The target was a phage XkdN-like protein.

Target sequence: MNKEQQKRLTLADVVAKKQAREKDAKKTQELNIGSYDMYILVKKLDDELFSYLNEKYKDDEMGMINRIVYECVVDPKLKDEKTQETLGITCEPSQIINETVKAVFPSVKERGGIATEILNLSDLAKGGVSVVQHIKN

Starting minibinder: SESEEERTAERLIRRAEELLKRLNSNSPAVRILKIKFAAFVKEYNEVRRAAASGGESPESFEKRLAILRIQLATLIKELEEELAQ

Predicted starting complex, target first:
């Protein structure tokens, strides 16, 4: 089948794409963390959460970095209460995210790198809408 | 007109420029940070060019700017750490 020619979107195409997105959303990526000489597992940041975090942290870049790491690192389990207890996290509830992330990844270089790779892993999508022009110009 | 995301990125670029002027150093660590900064500015200009030409979706533009904001903020902290030594 020749795929160079643009096709009209069908319901079958929508369903197939939805299923592919759902499978891809469960996919994890390994990132090597130099300070540990070990790897961690991260997942994609979904588009709705990205939009929320981008607005919530519009004036707080470090907070945004820490929140992306917290939400998207799958292993180690940063959100797990036992993990936080083991790390000795004893702070105000509003600071749990920042203190947990800083305890596991004290290097700002590494936290920034992890957040960057999570965003790169997230689909930067072939987005946009344009009018299809059928008349030769 | 310029979006809030663009204004934020430009503020961070100016901050990094100020820190780099204060460092005025050729140490290997600082040279690496200068190279990174130049790459981030180049990417910022490319993102703006793509958006102006209509070659970039609003969603992709927002994400690329968010990545740049994170990268610039990280670089700024590294520069501040170099100044503190």
């Amino acid at each position: 089948m020749n795929k160079e020619q643009q096709k009209r979107l069908t319901l079958a195409d929508v369903v197939a794409k939805k299923q592919a997105r759902e499978k891809d959303a469960k996919k994890t990526q390994e990132l090597n963390i130099g300070s540990y000489d070990m790897y961690i597992l991260v997942k994609k940041l979904d588009d709705e959460l990205f939009s929320y975090l981008n607005e919530k942290y519009k004036d707080d870049e470090m907070g945004m970095i820490n929140r992306i790491v917290y939400e998207c690192v799958v292993d180690p389990k940063l959100k797990d209460e036992k993990t936080q207890e083991t790390l000795g996290i004893t702070c105000e509830p509003s600071q749990i995210i920042n203190e947990t992330v800083k305890a596991v990844f004290p290097s700002v270089k590494e936290r920034g790198g992890i957040a960057t790779e999570i965003l790169n892993l997230s689909d930067l999508a072939k987005g946009g809408v344009s009018v299809v022009q059928h008349i030769k110009n | 007109s310029e979006s809030e995301e663009e204004r934020t990125a430009e503020r961070l670029i100016r901050r990094a420029e100020e820190l780099l002027k204060r460092l005025n150093s050729n140490s290997p660590a600082v040279r690496i940070l200068k190279i990174k900064f130049a790459a981030f500015v180049k990417e910022y200009n490319e993102v703006r060019r793509a958006a102006a030409s209509g070659g970039e979706s609003p969603e992709s533009f927002e994400k690329r700017l968010a990545i740049l904001r994170i990268q610039l903020a990280t670089l700024i902290k590294e520069l501040e750490e170099e100044l503190a030594q």

All the structures and binding outcomes here were estimated by computation, and none was measured.

## Trial 1: K36E

We began on the binder's second helix, where K36 sat near another positive charge, the target's K109. With K36E, the interface was predicted to be far better than that of the parent sequence, meaning the best design so far. The glutamate formed a salt bridge with K109, so repulsion had probably become attraction, although some contacts shifted elsewhere too. We carried K36E forward.

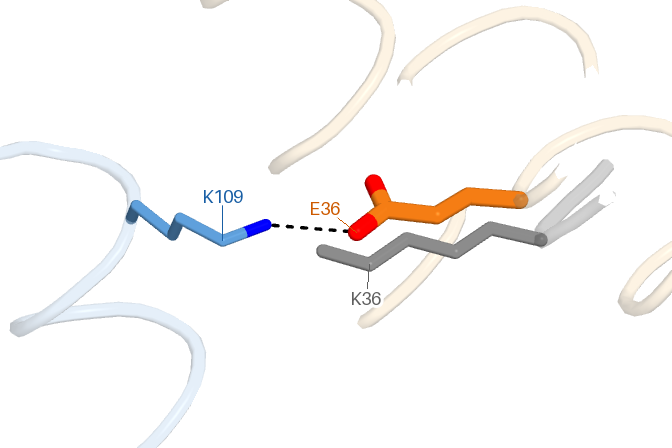
K36E beside target K109, with the old side chain in gray, the new one in orange and the target in blue. Here and below, any dashes link polar atoms that lie close in one sampled model; the text follows the consensus of the predictions, so the two can differ.

## Trial 2: R69S

On the binder's third helix, R69 hydrogen-bonded to target N54 and the backbone of Y57 and K58, and formed a salt bridge with E61. Modelling R69S suggested much poorer binding. The variant could not be placed reliably on the target. Serine is short and uncharged, and presumably could not span that polar network. Arginine stayed.

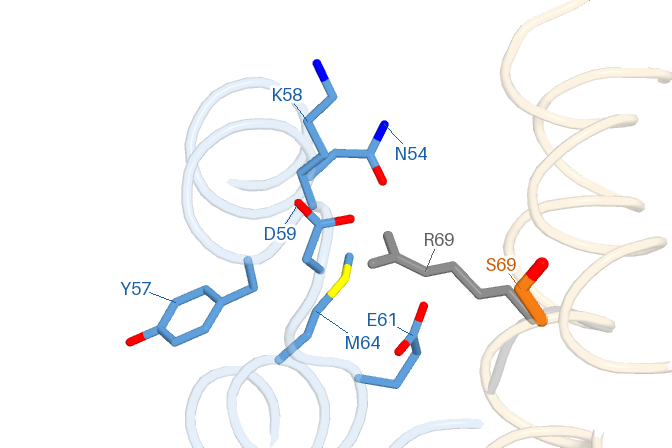
R69S laid onto the parent's pose, near target N54, Y57, K58 and E61.

## Trial 3: S57T/E59L

The binder's S57, in a loop, had no consistent partner. E59, early in the third helix, touched target A125 but lay near the similarly charged D123. With S57T/E59L applied, binding was expected to strengthen. T57 met target G127, while L59 settled against D47 and F50. Trading an unfavorable charge for nonpolar contact with an aromatic ring plausibly helped, but the substitutions were not tested separately. Both were kept.

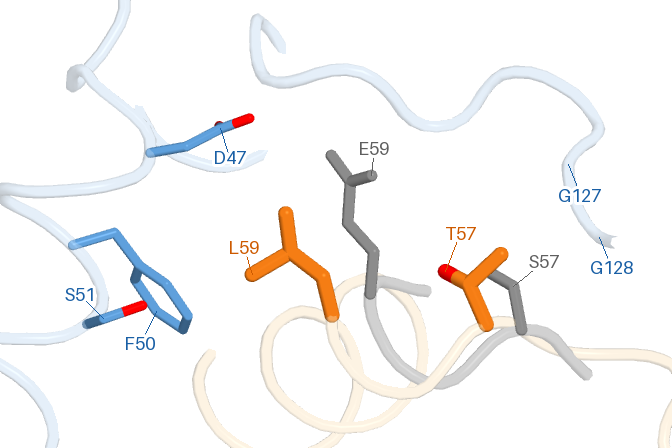
S57T/E59L with the old binder laid onto the new pose, near target D47, F50 and G127.

## Trial 4: I70T

Midway along the third helix, the binder's I70 rested against target I65, G112 and A115. The I70T variant was predicted to bind far worse, and no dependable binding arrangement emerged. Threonine is smaller and carries a hydroxyl, so it probably filled this nonpolar patch poorly. We set it aside.

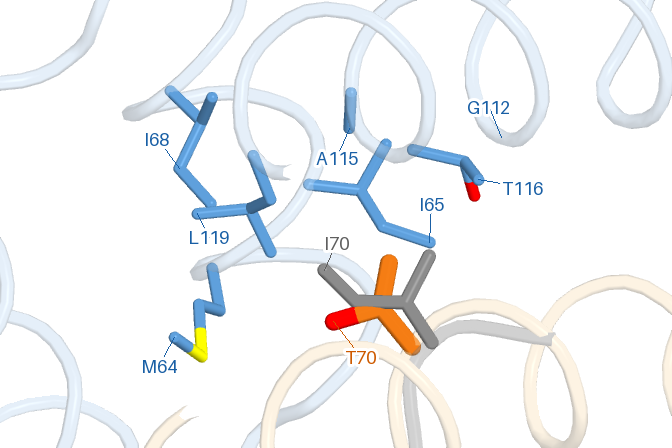
I70T laid onto the parent's pose, among target I65, G112 and A115.

## Trial 5: E4D

Over on the binder's first helix, E4 lay near the target's acidic E55 and D59. As for E4D, it was predicted to bind much like the parent sequence. The shorter aspartate made no lasting contact, suggesting that the nearby negative charges had cost little. The substitution was not adopted.

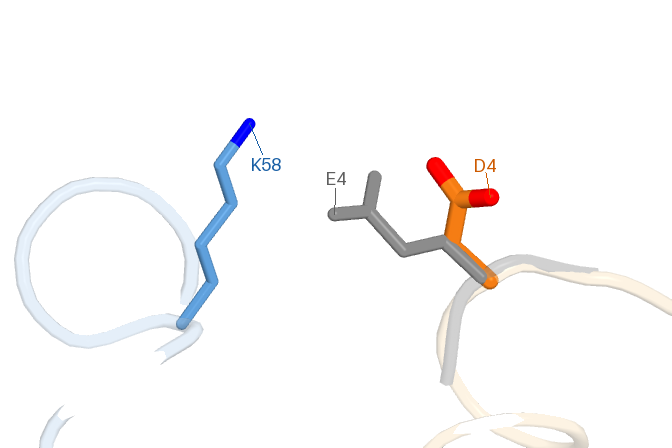
E4D, shown with target K58.

## Trial 6: I70K

We returned to the binder's I70 and its neighbors on the target, I65, G112 and A115. The modelled interface for I70K was far worse than the parent's, with no trustworthy placement on the target. Lysine is long enough, but burying its charge among nonpolar groups would likely be costly. Isoleucine remained.

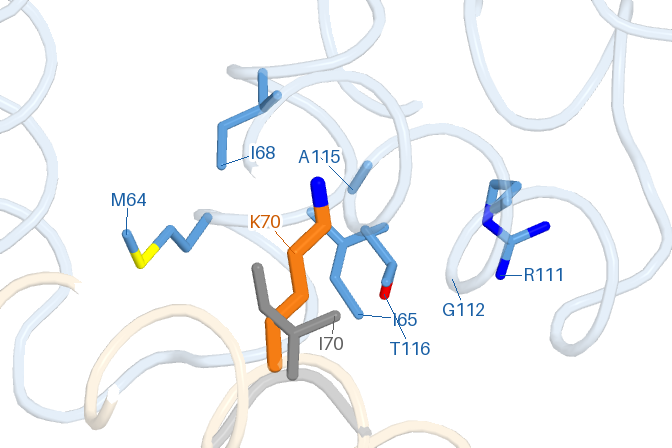
I70K laid onto the parent's pose, among target M64, I65, G112 and A115.

## Trial 7: I67Q

One helical turn earlier, the binder's I67 leaned against target L119. The calculation for I67Q suggested poorer binding. Yet glutamine still touched L119, reached T116, and hydrogen-bonded to both N120 and the T116 backbone. Why would that not help? Perhaps those bonds merely replaced bonds to water, while a good hydrophobic match was sacrificed. We kept isoleucine.

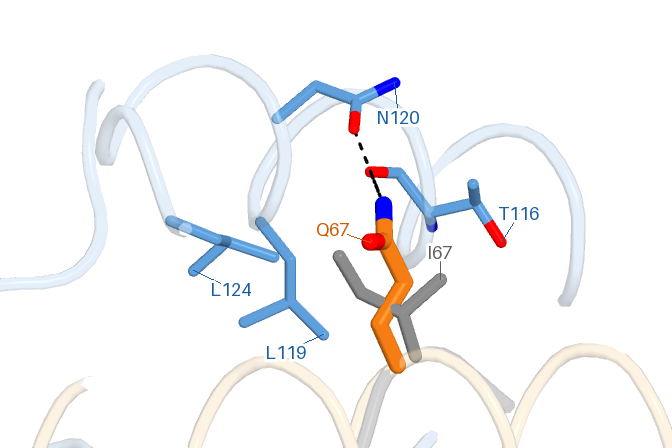
I67Q beside target T116, L119 and N120.

## Trial 8: L59I/A73L

Here the binder's L59 lay against target D47 and F50, and its A73, further along the same helix, against E61. With L59I/A73L, binding was expected to weaken. I59 retained F50 but lost D47, and L73 reached target M62 as well as E61. Elsewhere, binder E36 lost its salt bridge and R69 its bond to the target's Y57 backbone. Extra bulk at 73 may have nudged the binder out of position, though the altered branching at 59 could also be responsible. Neither was kept.

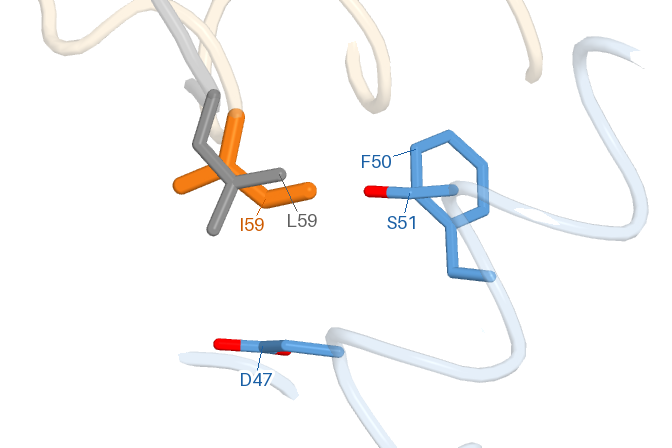
L59I beside target D47, F50 and S51.

## Trial 9: R69A

Next came the binder's R69 again, still engaging target N54, Y57, K58 and E61. The R69A variant was predicted to bind far worse. Alanine held no stable contact, and a new hydrogen bond from binder E5 to target N54 apparently could not compensate. As with serine, the likely problem was losing arginine's reach, charge and hydrogen bonding. The parent sequence stood.

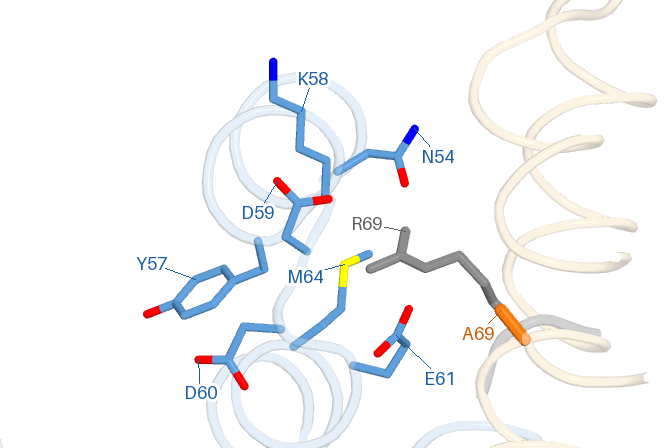
R69A near target N54, Y57, K58 and E61.

## Trial 10: G55D

The binder's G55 sat in the loop before the third helix, without a regular partner on the target. For G55D, predicted binding was about the same as the parent's. Aspartate only grazed target K126, and such a glancing encounter between exposed charges is probably worth little. Glycine stayed.

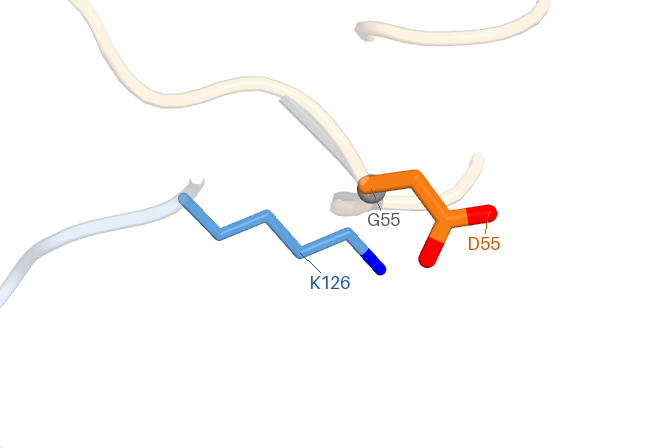
G55D near target K126.

## Trial 11: I70L

The binder's I70, still against target I65, G112 and A115, was now exchanged for its isomer. The interface with I70L was predicted to be better than that of the parent sequence. Leucine kept I65 but met E61 and M64 in place of G112 and A115, while binder I67 gained contact with target T116. Unlike threonine and lysine, leucine preserved the nonpolar bulk, and branching further from the backbone probably suited this space. I70L was carried forward.

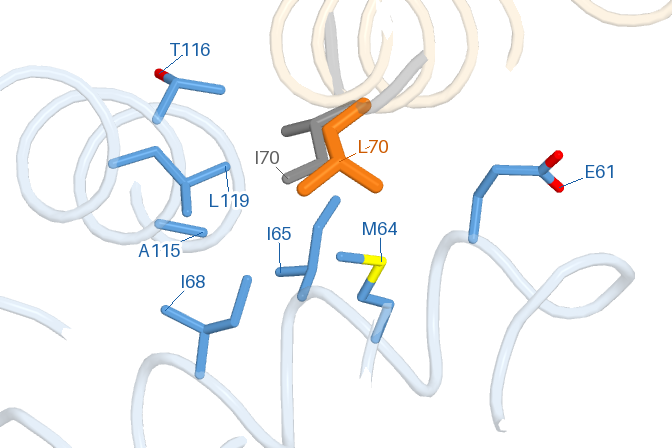
I70L among target E61, M64, I65 and A115.

## Trial 12: E36Q/T74S

The binder's E36 formed its salt bridge with target K109, and T74, on the third helix, touched neighboring V108. Modelling E36Q/T74S suggested much poorer binding. Q36 only brushed K109, and binder E78 lost its own salt bridge to that lysine. S74 hydrogen-bonded to the V108 backbone but gave up the packing. Lost charge pairing and a missing methyl group were both plausible causes, and this trial could not separate them. Both substitutions were dropped.

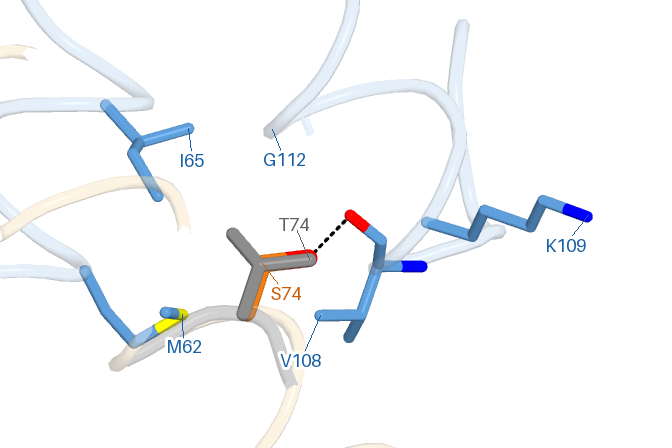
T74S near target V108, K109 and G112.

## Trial 13: R69K/E78Q

This trial altered charged residues on the binder's third helix: R69, with its network around target N54 and E61, and E78, paired with target K109. With R69K/E78Q, binding was expected to weaken. K69 made only glancing contact with N54, K58 and E61. Q78 still lay against K109 but could not form a salt bridge, and binder E36 lost its bridge too. Lysine seemed unable to reproduce arginine's hydrogen bonding despite sharing its charge, though either substitution could have lowered the prediction. We kept neither.

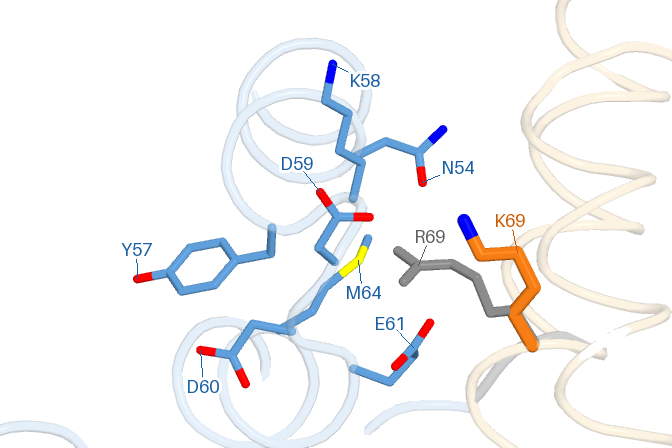
R69K near target N54, Y57, K58 and E61.

## Trial 14: L59S/I67T

The binder's L59 covered target D47 and F50, while I67 covered T116 and L119. The L59S/I67T variant was predicted to bind worse. Serine found no lasting partner, and threonine retained T116 but lost L119. Both substitutions removed hydrophobic surface, which probably explained the decline, although their shares were unknown. The parent sequence was retained.

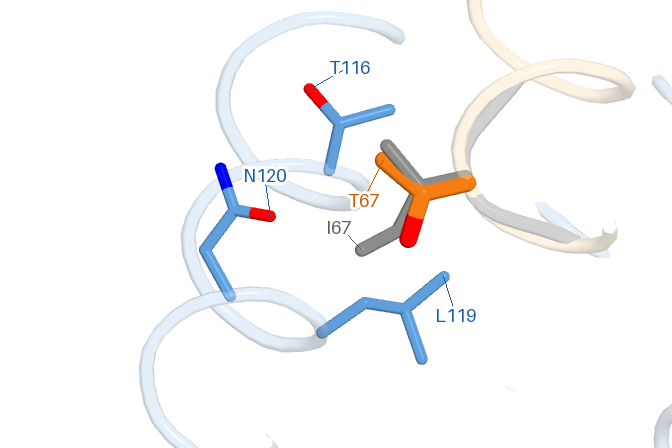
I67T beside target T116, L119 and N120.

## Trial 15: E82K

Near the end of the binder's third helix, E82 made no sustained contact with the target. In the model, E82K bound about as well as the parent sequence. Lysine found no partner either, so the charge reversal was probably too far from the interface to matter. It was not taken up.

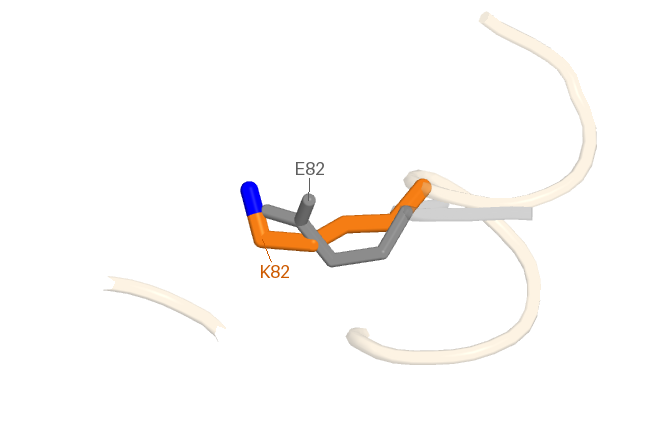
E82K, with no target residue close enough to be drawn.

## Trial 16: S60Q/T74V

On the third helix, the binder's S60 only skimmed target L124, and T74 rested against V108. The interface with S60Q/T74V was predicted to be better than the parent's. The longer Q60 lay properly against L124. V74, with a methyl in place of threonine's hydroxyl, touched both V108 and K109. Fuller packing at either site could have explained the gain, and both substitutions were kept.

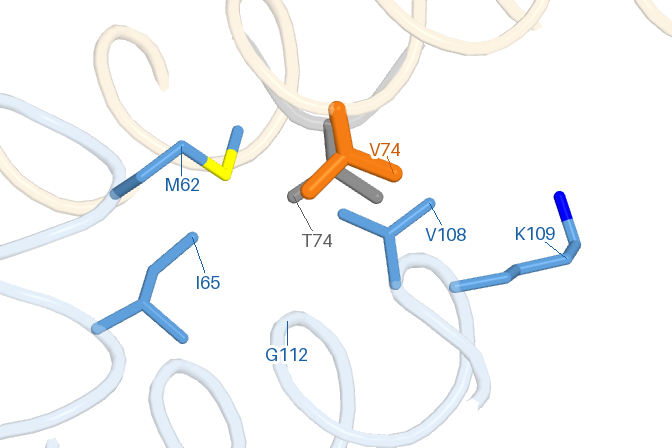
T74V near target V108, K109 and G112.

That made K36E/S57T/E59L/S60Q/I70L/T74V the best design overall, with a confidently modelled interface and far better predicted binding than the start.

Final sequence: SESEEERTAERLIRRAEELLKRLNSNSPAVRILKIEFAAFVKEYNEVRRAAASGGETPLQFEKRLAILRLQLAVLIKELEEELAQ

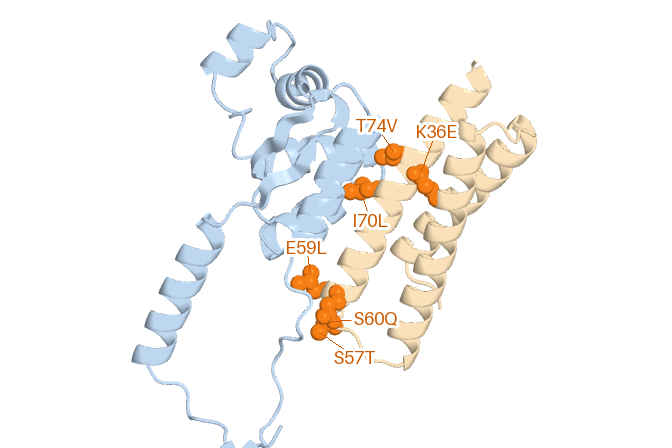
The final complex, with the target in pale blue, the binder in pale orange and side chains that differ from the start as orange spheres.

So what did this target want? The predictions favored an interface carried by the binder's third helix. At its center were arginine at 69, reaching target N54, E61 and the Y57 and K58 backbone, and leucine at 70, against target M64 and I65. Isoleucine at 67 supplied nonpolar contact with target L119. Facing target K109, the predictions favored a negative charge at binder position 36, supported by glutamate at 78.

Leucine at 59 against target F50, valine at 74 against V108, glutamine at 60 against L124 and threonine at 57 also belonged to the favored design, but each arrived in a pair, so their individual value remained uncertain.

The predictions argued against small residues at 69, polar or charged ones at 70, glutamine at 67 even with added hydrogen bonds, and a positive charge at 36. Bulk at 73 was suspect, though never tested alone. The substitutions tried at the binder's peripheral positions 4, 55 and 82 made little predicted difference.